# Reshaping a minibinder against argininosuccinate lyase

The starting design is a 76-residue minibinder that lays its fourth strand along an edge strand of the target, while its helix covers the neighboring surface. The target is argininosuccinate lyase from Xanthomonadales, possibly just one domain of it. All structures and outcomes here come from a prediction model, not from measurement, and real binding may differ.

Starting binder: QPEELEYRVRVDEDFTLELRVIGGQVFFIPYDRGRGRRTIVRRRLREDETEEELRRQFERMQRFYERFFRRRRRRQ

Target: MRTVLLALSLFALPAVSHAYSFTITNSSSSRITGVEVSEDGRSWGYFDIGRGIPAGTSTEVVWDSSTDDSGCEWQVRATFADESVSDPTSFDFCEEDLEIEFDD

Here is the predicted structure of the unmutated complex.
């Protein structure tokens, strides 16, 4: 088991990791009910955030591997329990260790 | 690698875009004074990252918001 895990590490492809993630920090007073992404601002997909992201907490969200061919630039927005929606933010999501904070 | 850096531009009457480098972190702050909720994007500054790379990133984001607000103004 331990040796098998090390062997898998040695086969890492030169492409970007398939498990591509970033951190959402909810510094607002309302629960985040959706985290949405779009390449063009017209068609929006959703991250799996379970029951949502409580006010004052952080969570990691993980890209679906089917998005690996779509490029790095995405718009992200959040929806909130108070029915508000953040303005979209466009960013290079191929950057490592991204953290996106929503604040009041 | 810059230790501290700030780029700032007004994209629209009530909207500014800011990039800051502080404490080994890069902060990207699109701020709409007329909207309630602010977004702060941060990432770690890369060890060999240059000021030119940061400026190019800021300019890409600036172009996005310029197009975004151009579209919003047409709807008014």
């Amino acid at each position: 088991m331990r040796t098998v895990l090390l062997a898998l590490s040695l086969f890492a492809l030169p492409a970007v990791s398939h498990a591509y993630s970033f951190t959402i920090t909810n510094s607002s007073s309302s629960r985040i009910t959706g985290v949405e992404v779009s390449e063009d601002g017209r068609s929006w997909g959703y991250f799996d955030i379970g029951r949502g992201i409580p006010a004052g907490t952080s969570t990691e969200v993980v890209w679906d591997s089917s998005t690996d061919d779509s490029g790095c630039e995405w718009q992200v927005r959040a929806t909130f329990a108070d029915e508000s929606v953040s303005d979209p933010t466009s960013f290079d999501f191929c950057e490592e260790d991204l953290e996106i904070e929503f604040d009041d | 690698q810059p230790e501290e850096l700030e780029y700032r531009v007004r994209v629209d009457e009530d909207f500014t875009l800011e990039l800051r480098v502080i404490g080994g972190q890069v902060f990207f702050i699109p701020y709409d004074r007329g909207r309630g909720r602010r977004t702060i994007v941060r990432r770690r500054l890369r060890e060999d990252e240059t000021e030119e790379e940061l400026r190019r990133q800021f300019e890409r984001m600036q172009r996005f918001y310029e197009r975004f607000f151009r579209r919003r103004r047409r709807r008014q």

Binder residues Arg38, Ile40 and Arg42 make backbone hydrogen bonds with target Asp103, Glu101 and Glu99. The binder's Phe28, Val41, Gln57 and Met61 gather around target Phe91, and its arginines meet acidic groups around the rim. Each step is compared with the reference, the best design up to that point.

## Val41→Ile, Phe64→Lys and Phe68→Tyr

In the binder, Val41 rests on target Phe91 and Ile100, Phe64 on target Gln75 and Ser90, and Phe68 on target Pro88. Together, the changes lower predicted affinity. Ile41 adds target Thr89, but Lys64 shifts to target Glu73 and Tyr68 only grazes the proline. A loosened helix may be responsible, though no change is tested alone.

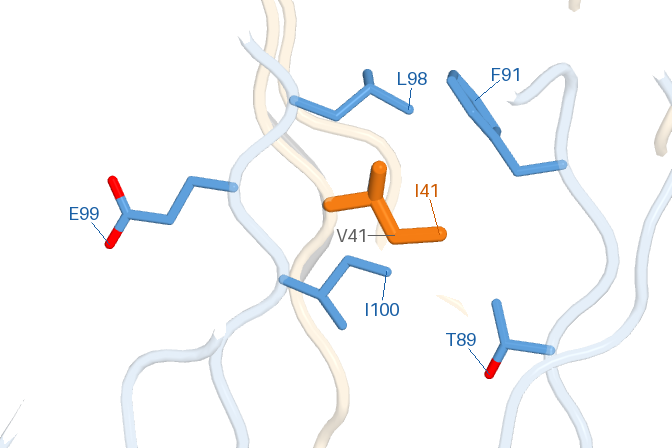
Val41→Ile beside target Thr89, Phe91 and Ile100, with the old side chain gray, the new one orange and target residues blue. In every panel, a dashed line is a polar contact in that particular model; only those that persist from model to model count as bonds in the text.

## Pro30→Leu, Arg42→Lys and Arg43→Tyr

Binder Pro30 brushes target Thr89, while Arg42 and Arg43 form salt bridges with target Glu99 and Glu95. Relative to the reference, this set weakens the modelled association. Lys42 keeps its bridge, Leu30 skims target Asp87, and Tyr43 lies against target Phe91 and Glu95 without a charge to offer. Binder Arg37 also loses some contacts, so the cause is hard to place.

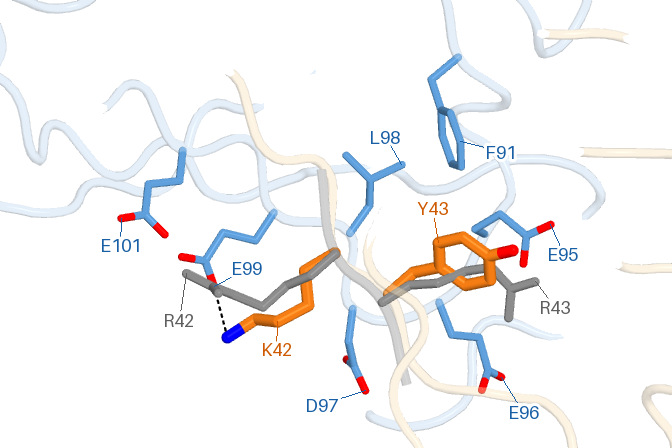
Arg43→Tyr and Arg42→Lys near target Phe91, Glu95 and Glu99.

## Ile40→Tyr

Binder Ile40 meets target Glu101 through both backbone and side chain. The variant's predicted affinity sinks far below the reference. Tyr40 keeps those contacts and adds a hydrogen bond to the glutamate, but binder Arg38 and Arg72 lose their salt bridges. The large ring may disturb how the paired strands sit.

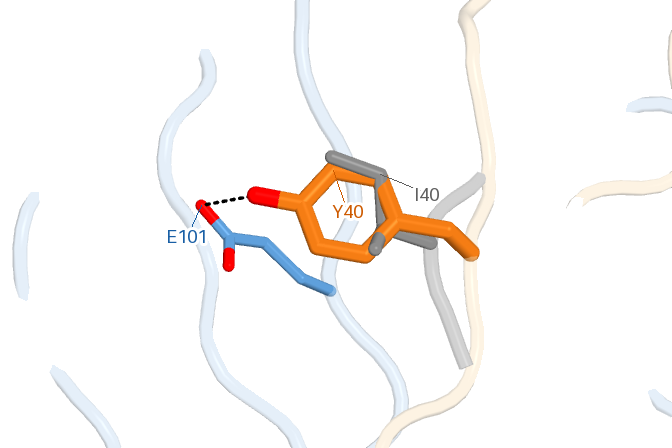
Ile40→Tyr opposite target Glu101.

## Ile40→Thr

The same isoleucine, facing target Glu101, now becomes small and polar. Computed binding strength seems level with the reference, which stays in place. Thr40 keeps the backbone bond but gives up the side-chain packing. Threonine and isoleucine both branch at the beta carbon, which favors strands, so shape may matter more here than hydrophobicity.

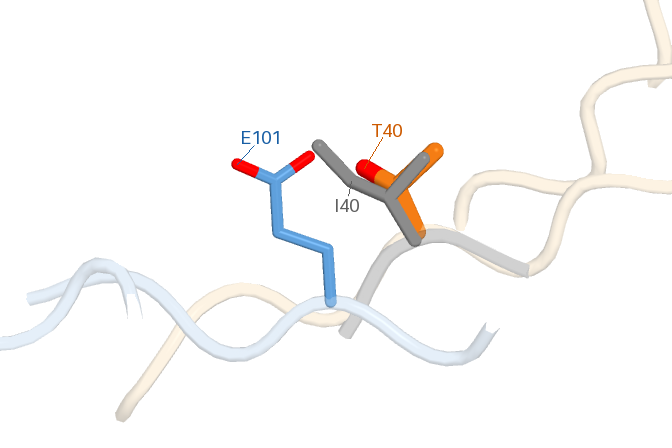
Ile40→Thr opposite target Glu101.

## Phe28→Leu, Gly36→Ser and Arg44→Met

Binder Phe28 sits against target Phe91, Gly36 lightly touches target Asp103 and Asp104, and Arg44 pairs with target Asp97. With these changes, the target is expected to find the binder a looser partner. Leu28 still reaches Phe91 and Ser36 hydrogen-bonds to target Asp87, but Met44 finds no lasting contact. Losing either the ring or the charge could account for the drop.

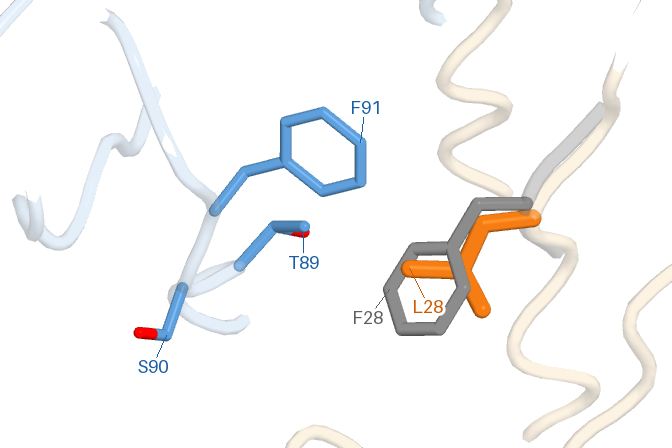
Phe28→Leu beside target Thr89, Ser90 and Phe91.

## Asp32→Lys, Ile40→Leu and Arg60→Leu

Binder Asp32 lies near the like-charged target Asp87, Ile40 lies against target Glu101, and Arg60 has no steady partner. With the substitutions in place, predicted binding is much weaker. Lys32 bridges to Asp87, but binder Arg35 loses its own bridge there. Leu60 grazes target Glu73, and Leu40 keeps only the backbone bond. Leucine lacks the beta branch, which fits the earlier idea without proving it.

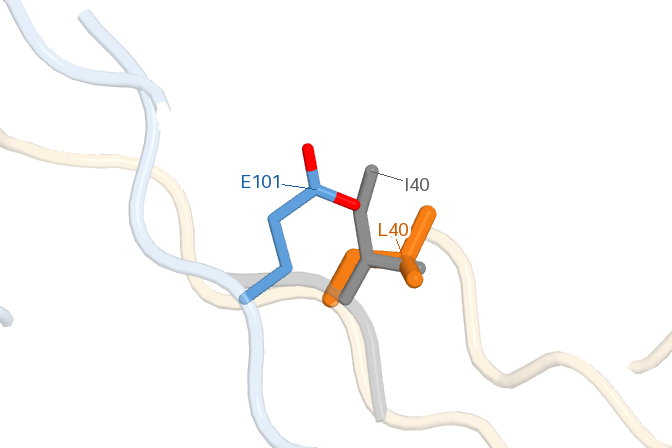
Ile40→Leu opposite target Glu101.

## Arg37→Tyr

From a binder loop, Arg37 covers target Phe80, hydrogen-bonds to Ser84 and pairs with Asp82 and Asp104. The change leaves predicted affinity about the same and is not kept. Tyr37 nestles among target Ser28, Phe80, Ser84 and Asp104 and hydrogen-bonds to Asp82. Broader packing apparently makes up for the missing charge.

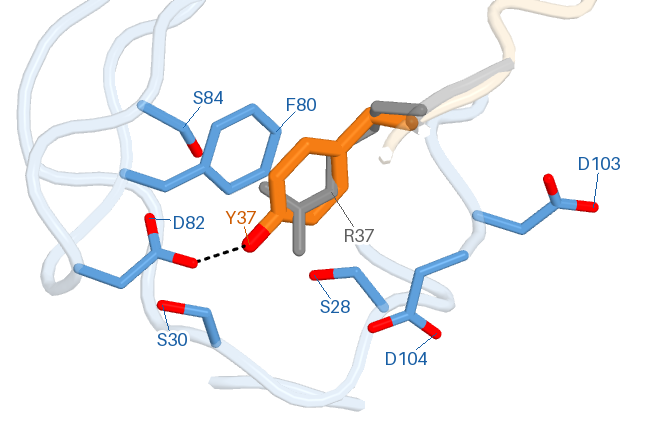
Arg37→Tyr among target Ser28, Phe80, Asp82, Ser84 and Asp104.

## Phe64→Leu

On the binder helix, Phe64 lies over target Gln75 and Ser90. Leucine here weakens the computed association. Leu64 touches target Glu73 and Ser90, while binder Tyr65 and Phe68 let go of target Pro88 and Arg72 loses its salt bridge. The flat ring probably helps seat this whole stretch of helix.

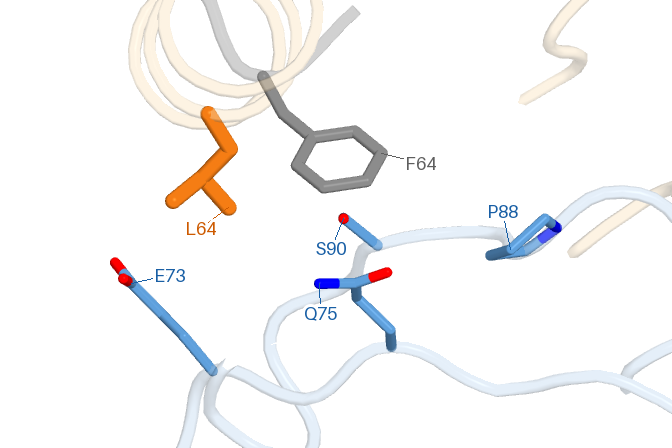
Phe64→Leu near target Glu73, Gln75, Pro88 and Ser90.

## Arg43→Val, Met61→Pro and Phe68→Leu

Binder Arg43, Met61 and Phe68 contact target Glu95, Phe91 and Pro88, respectively. This variant's predicted affinity falls far below the reference. The model cannot place the binder reliably, so there are no new contacts to interpret. Proline within a helix is the natural suspect, since it cannot donate a backbone hydrogen bond, but the other changes may contribute.

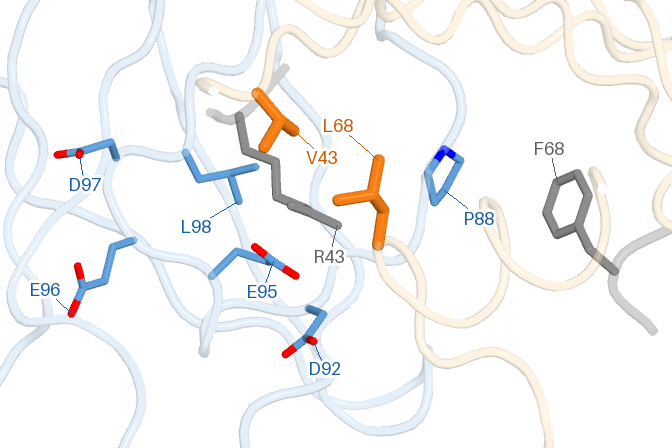
Arg43→Val and Phe68→Leu, with target Pro88, Glu95 and nearby residues.

## Arg43→Ala, Arg44→Lys and Tyr65→Gln

Binder Arg43 and Arg44 pair with target Glu95 and Asp97, and Tyr65 hydrogen-bonds to the backbone of target Pro88. Modelled binding strength comes out lower than for the reference. Ala43 touches target Glu95 and Leu98, and Lys44 gains a backbone bond and a salt bridge with target Glu96. Gln65 scarcely reaches the proline, a loss that may, with that of Arg43's bridge, outweigh the gains.

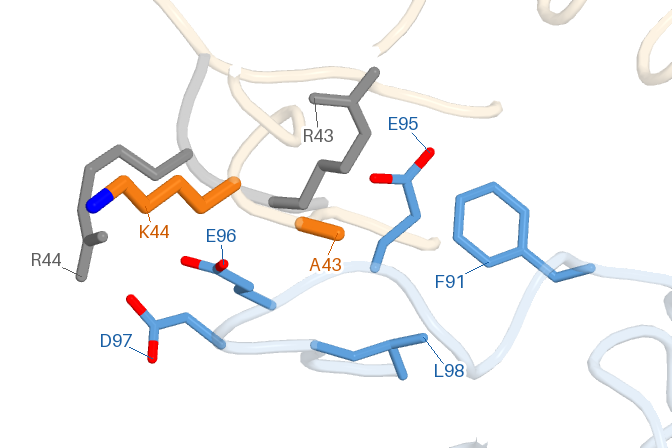
Arg43→Ala and Arg44→Lys beside target Glu95, Glu96, Asp97 and Leu98.

## Gln57→Arg

Binder Gln57 leans from the helix onto target Phe91. With arginine here, the target is predicted to find the binder a tighter partner, and this design becomes the reference. Arg57 keeps the Phe91 contact, hydrogen-bonds to the backbone of target Ser90 and forms a salt bridge with target Glu73. A long, positive side chain seems well suited to an aromatic patch bordered by acids.

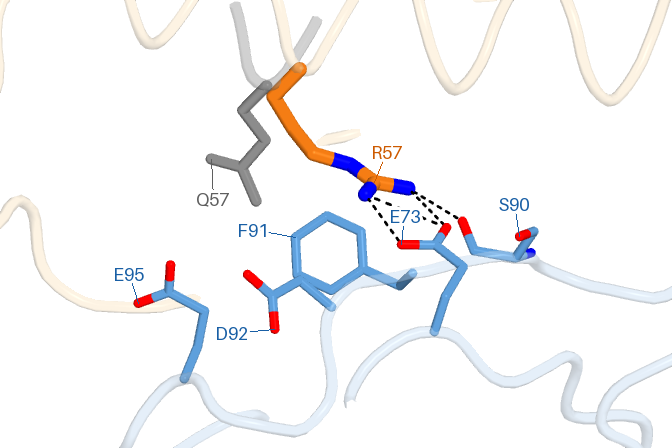
Gln57→Arg near target Glu73, Ser90 and Phe91.

## Phe28→Ile

Binder Phe28, which rests on target Phe91, now changes on its own. With isoleucine in place, computed binding is weaker than for the new reference. Ile28 still touches Phe91, but binder Arg57 loses its hold on that ring and on the target Ser90 backbone. As the earlier leucine variant hinted, an aliphatic side chain may fill this cluster less well.

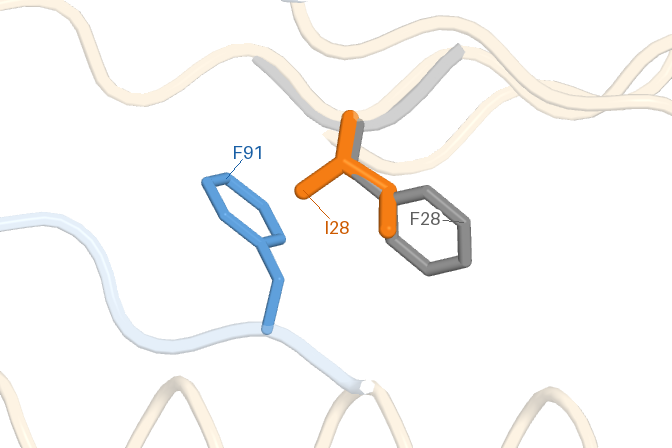
Phe28→Ile against target Phe91.

## Arg46→Lys, Phe69→Tyr and Arg72→Gln

Binder Arg46 pairs with target Glu95, while Phe69 grazes target Asp87 and Arg72 bridges to it. These changes reduce predicted affinity. Lys46 keeps its bridge and Tyr69 hydrogen-bonds to Asp87, but Gln72 disengages. Binder Arg57, Arg60 and Phe64 also shed contacts, suggesting a shift of the helix that cannot be traced to one change.

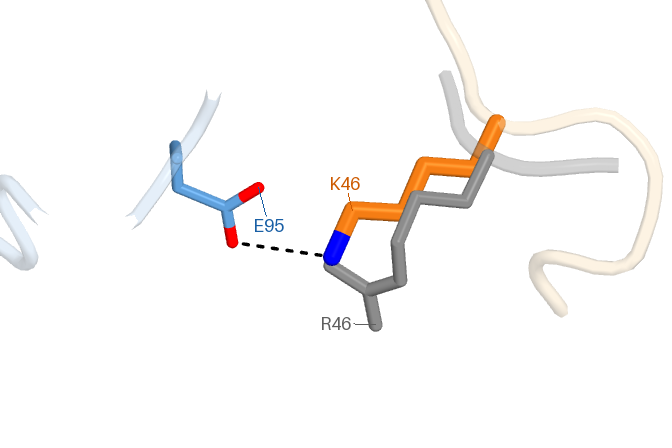
Arg46→Lys beside target Glu95.

## Arg72→Lys

Binder Arg72 reaches target Asp87 from late in the helix. Lysine does not appreciably alter the modelled association, and the reference stands. Lys72 makes no steady contact, so this salt bridge appears dispensable, at least while the positive charge remains.

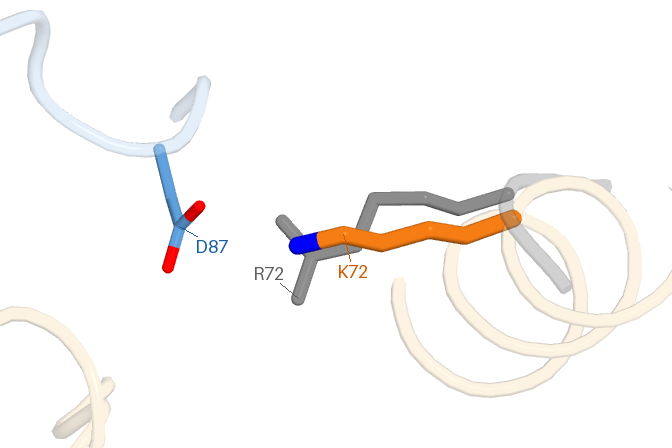
Arg72→Lys near target Asp87.

## Asp32→Asn, Val41→Ile and Arg43→Thr

Binder Asp32 still sits near target Asp87. In the reference, Val41 touches target Phe91, Leu98 and Ile100, and Arg43 touches Leu98 and bridges to Glu95. The variant's predicted affinity rises above the reference, and all three changes are carried forward.

Asn32 has no steady contact but removes a likely repulsion. Ile41 and Thr43 both meet target Phe91, with Thr43 also against Glu95 and Leu98, and binder Arg44 gains a backbone bond to target Glu96. Closer strand pairing may outweigh the lost salt bridges, including that of Arg57 with target Glu73, though the credit cannot be divided.

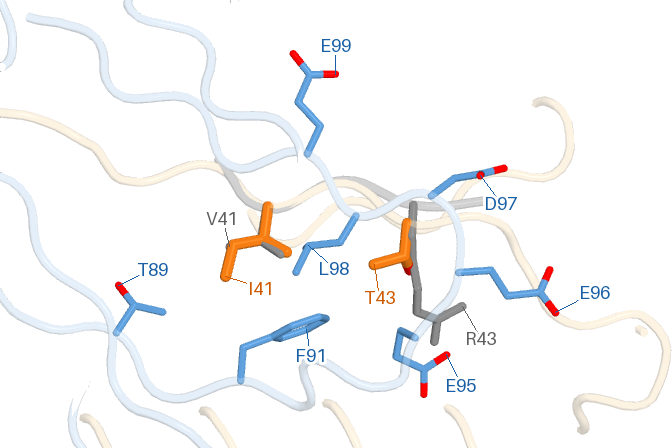
Arg43→Thr and Val41→Ile near target Phe91, Glu95 and Leu98.

## Glu18→Ile

Glu18, on the binder's second strand, has no steady contact with the target. Computed binding strength for the variant is far lower than for the updated reference. Ile18 makes no contact either, and binder Arg37 and Arg38 lose their packing against target Asp103. The contacts hardly explain so large a drop; an effect on the binder's own fold is possible.

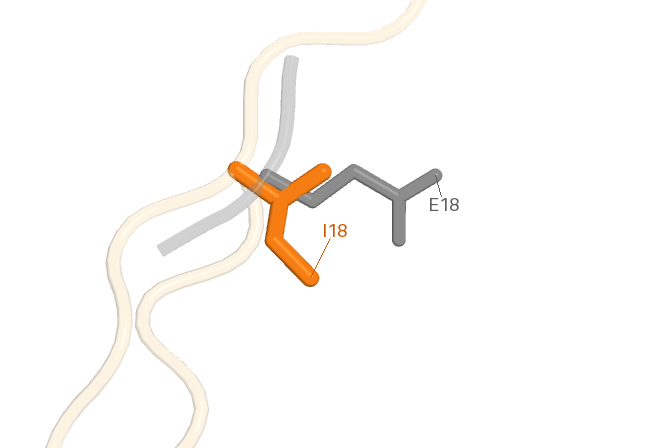
Glu18→Ile, with no target residue close enough to draw.

## Phe68→Tyr

Binder Phe68 now lies across target Asp87 and Pro88. With tyrosine, the target is expected to find the binder an essentially unchanged partner, so phenylalanine stays. Tyr68 preserves the packing and adds a hydrogen bond to Asp87, which probably gains little over bonding to water.

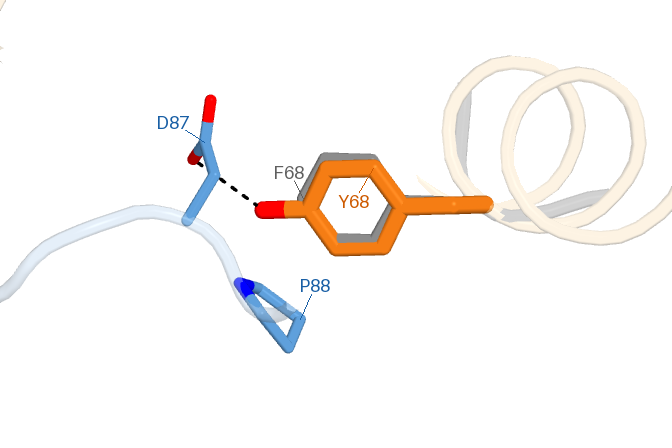
Phe68→Tyr over target Asp87 and Pro88.

## Arg10→Gln, Phe64→Lys and Phe68→Tyr

Binder Arg10 has no steady target partner, Phe64 spans target Gln75, Pro88, Thr89 and Ser90, and Phe68 covers target Asp87 and Pro88. With these changes in place, predicted binding is much weaker. Lys64 trades its broad footprint for a salt bridge with target Glu73, Tyr68 loses contact, and Gln10 makes none. Since Tyr68 alone is tolerated and every replacement of Phe64 accompanies a decline, Lys64 is the likeliest cause, though Gln10 is not excluded.

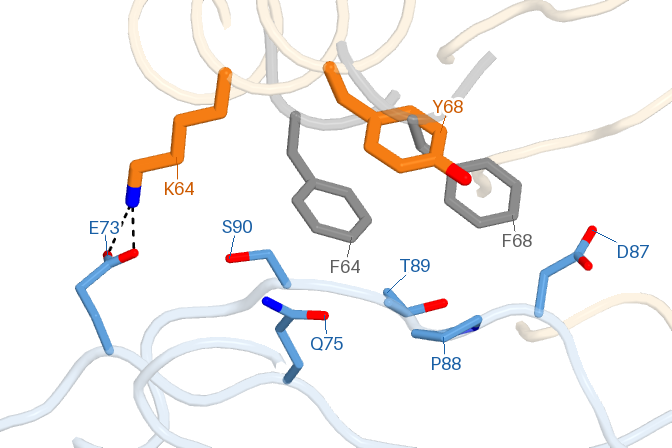
Phe64→Lys and Phe68→Tyr near target Glu73, Gln75, Asp87 and Pro88.

## Ile22→Glu

Ile22, also on the binder's second strand, makes no lasting target contact. The change keeps predicted affinity about where it is and is not adopted. Glu22 likewise stays clear of the target, which probably explains why the added charge is tolerated.

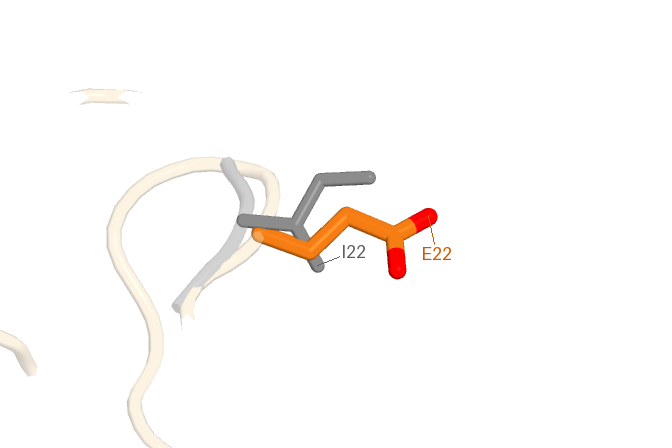
Ile22→Glu, with no target residue near enough to show.

## What the target wants from a binder

The best design overall carries Gln57→Arg, Asp32→Asn, Val41→Ile and Arg43→Thr. Its interface is modelled with confidence, and it is predicted to bind more strongly than the start.

Final binder: QPEELEYRVRVDEDFTLELRVIGGQVFFIPYNRGRGRRTIIRTRLREDETEEELRRRFERMQRFYERFFRRRRRRQ

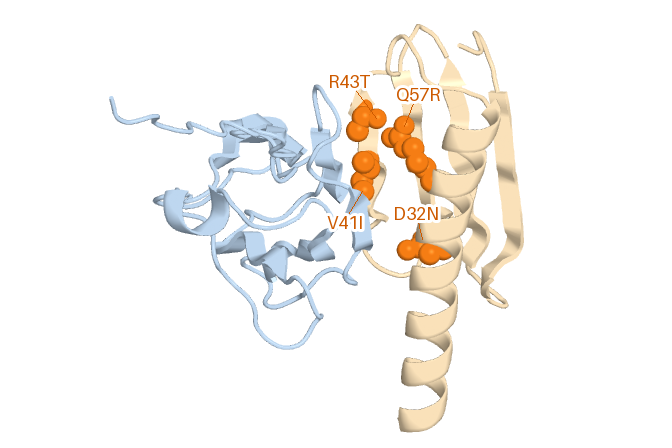
The final complex, with the target pale blue, the binder pale orange and side chains that differ from the start as orange spheres.

The predictions favor a binder strand whose residues 38, 40, 42 and 44 pair with the target backbone from Asp103 to Glu96. Beta-branched isoleucine or threonine suits binder position 40, whereas tyrosine does not. Target Phe91 is the hub, surrounded by binder Phe28, Ile41, Thr43 and Met61, and the aromatic ring is preferred at 28. On the helix, the predictions favor Phe64 over target Gln75 and Pro88 to Ser90, with Tyr65 alongside and either phenylalanine or tyrosine at 68.

Around the acidic rim, arginine at binder position 57 is the clearest predicted gain, and it ends up paired with target Glu95. Binder Arg38, Arg42, Arg44 and Arg46 supply further salt bridges, while position 37 accepts arginine or tyrosine and position 32 is neutral in the best design. The predictions argue against giving up the rings at 28 and 64, even for a salt bridge, and probably against proline within the helix. They also warn against assuming that a residue without target contacts, such as binder Glu18, is free to change.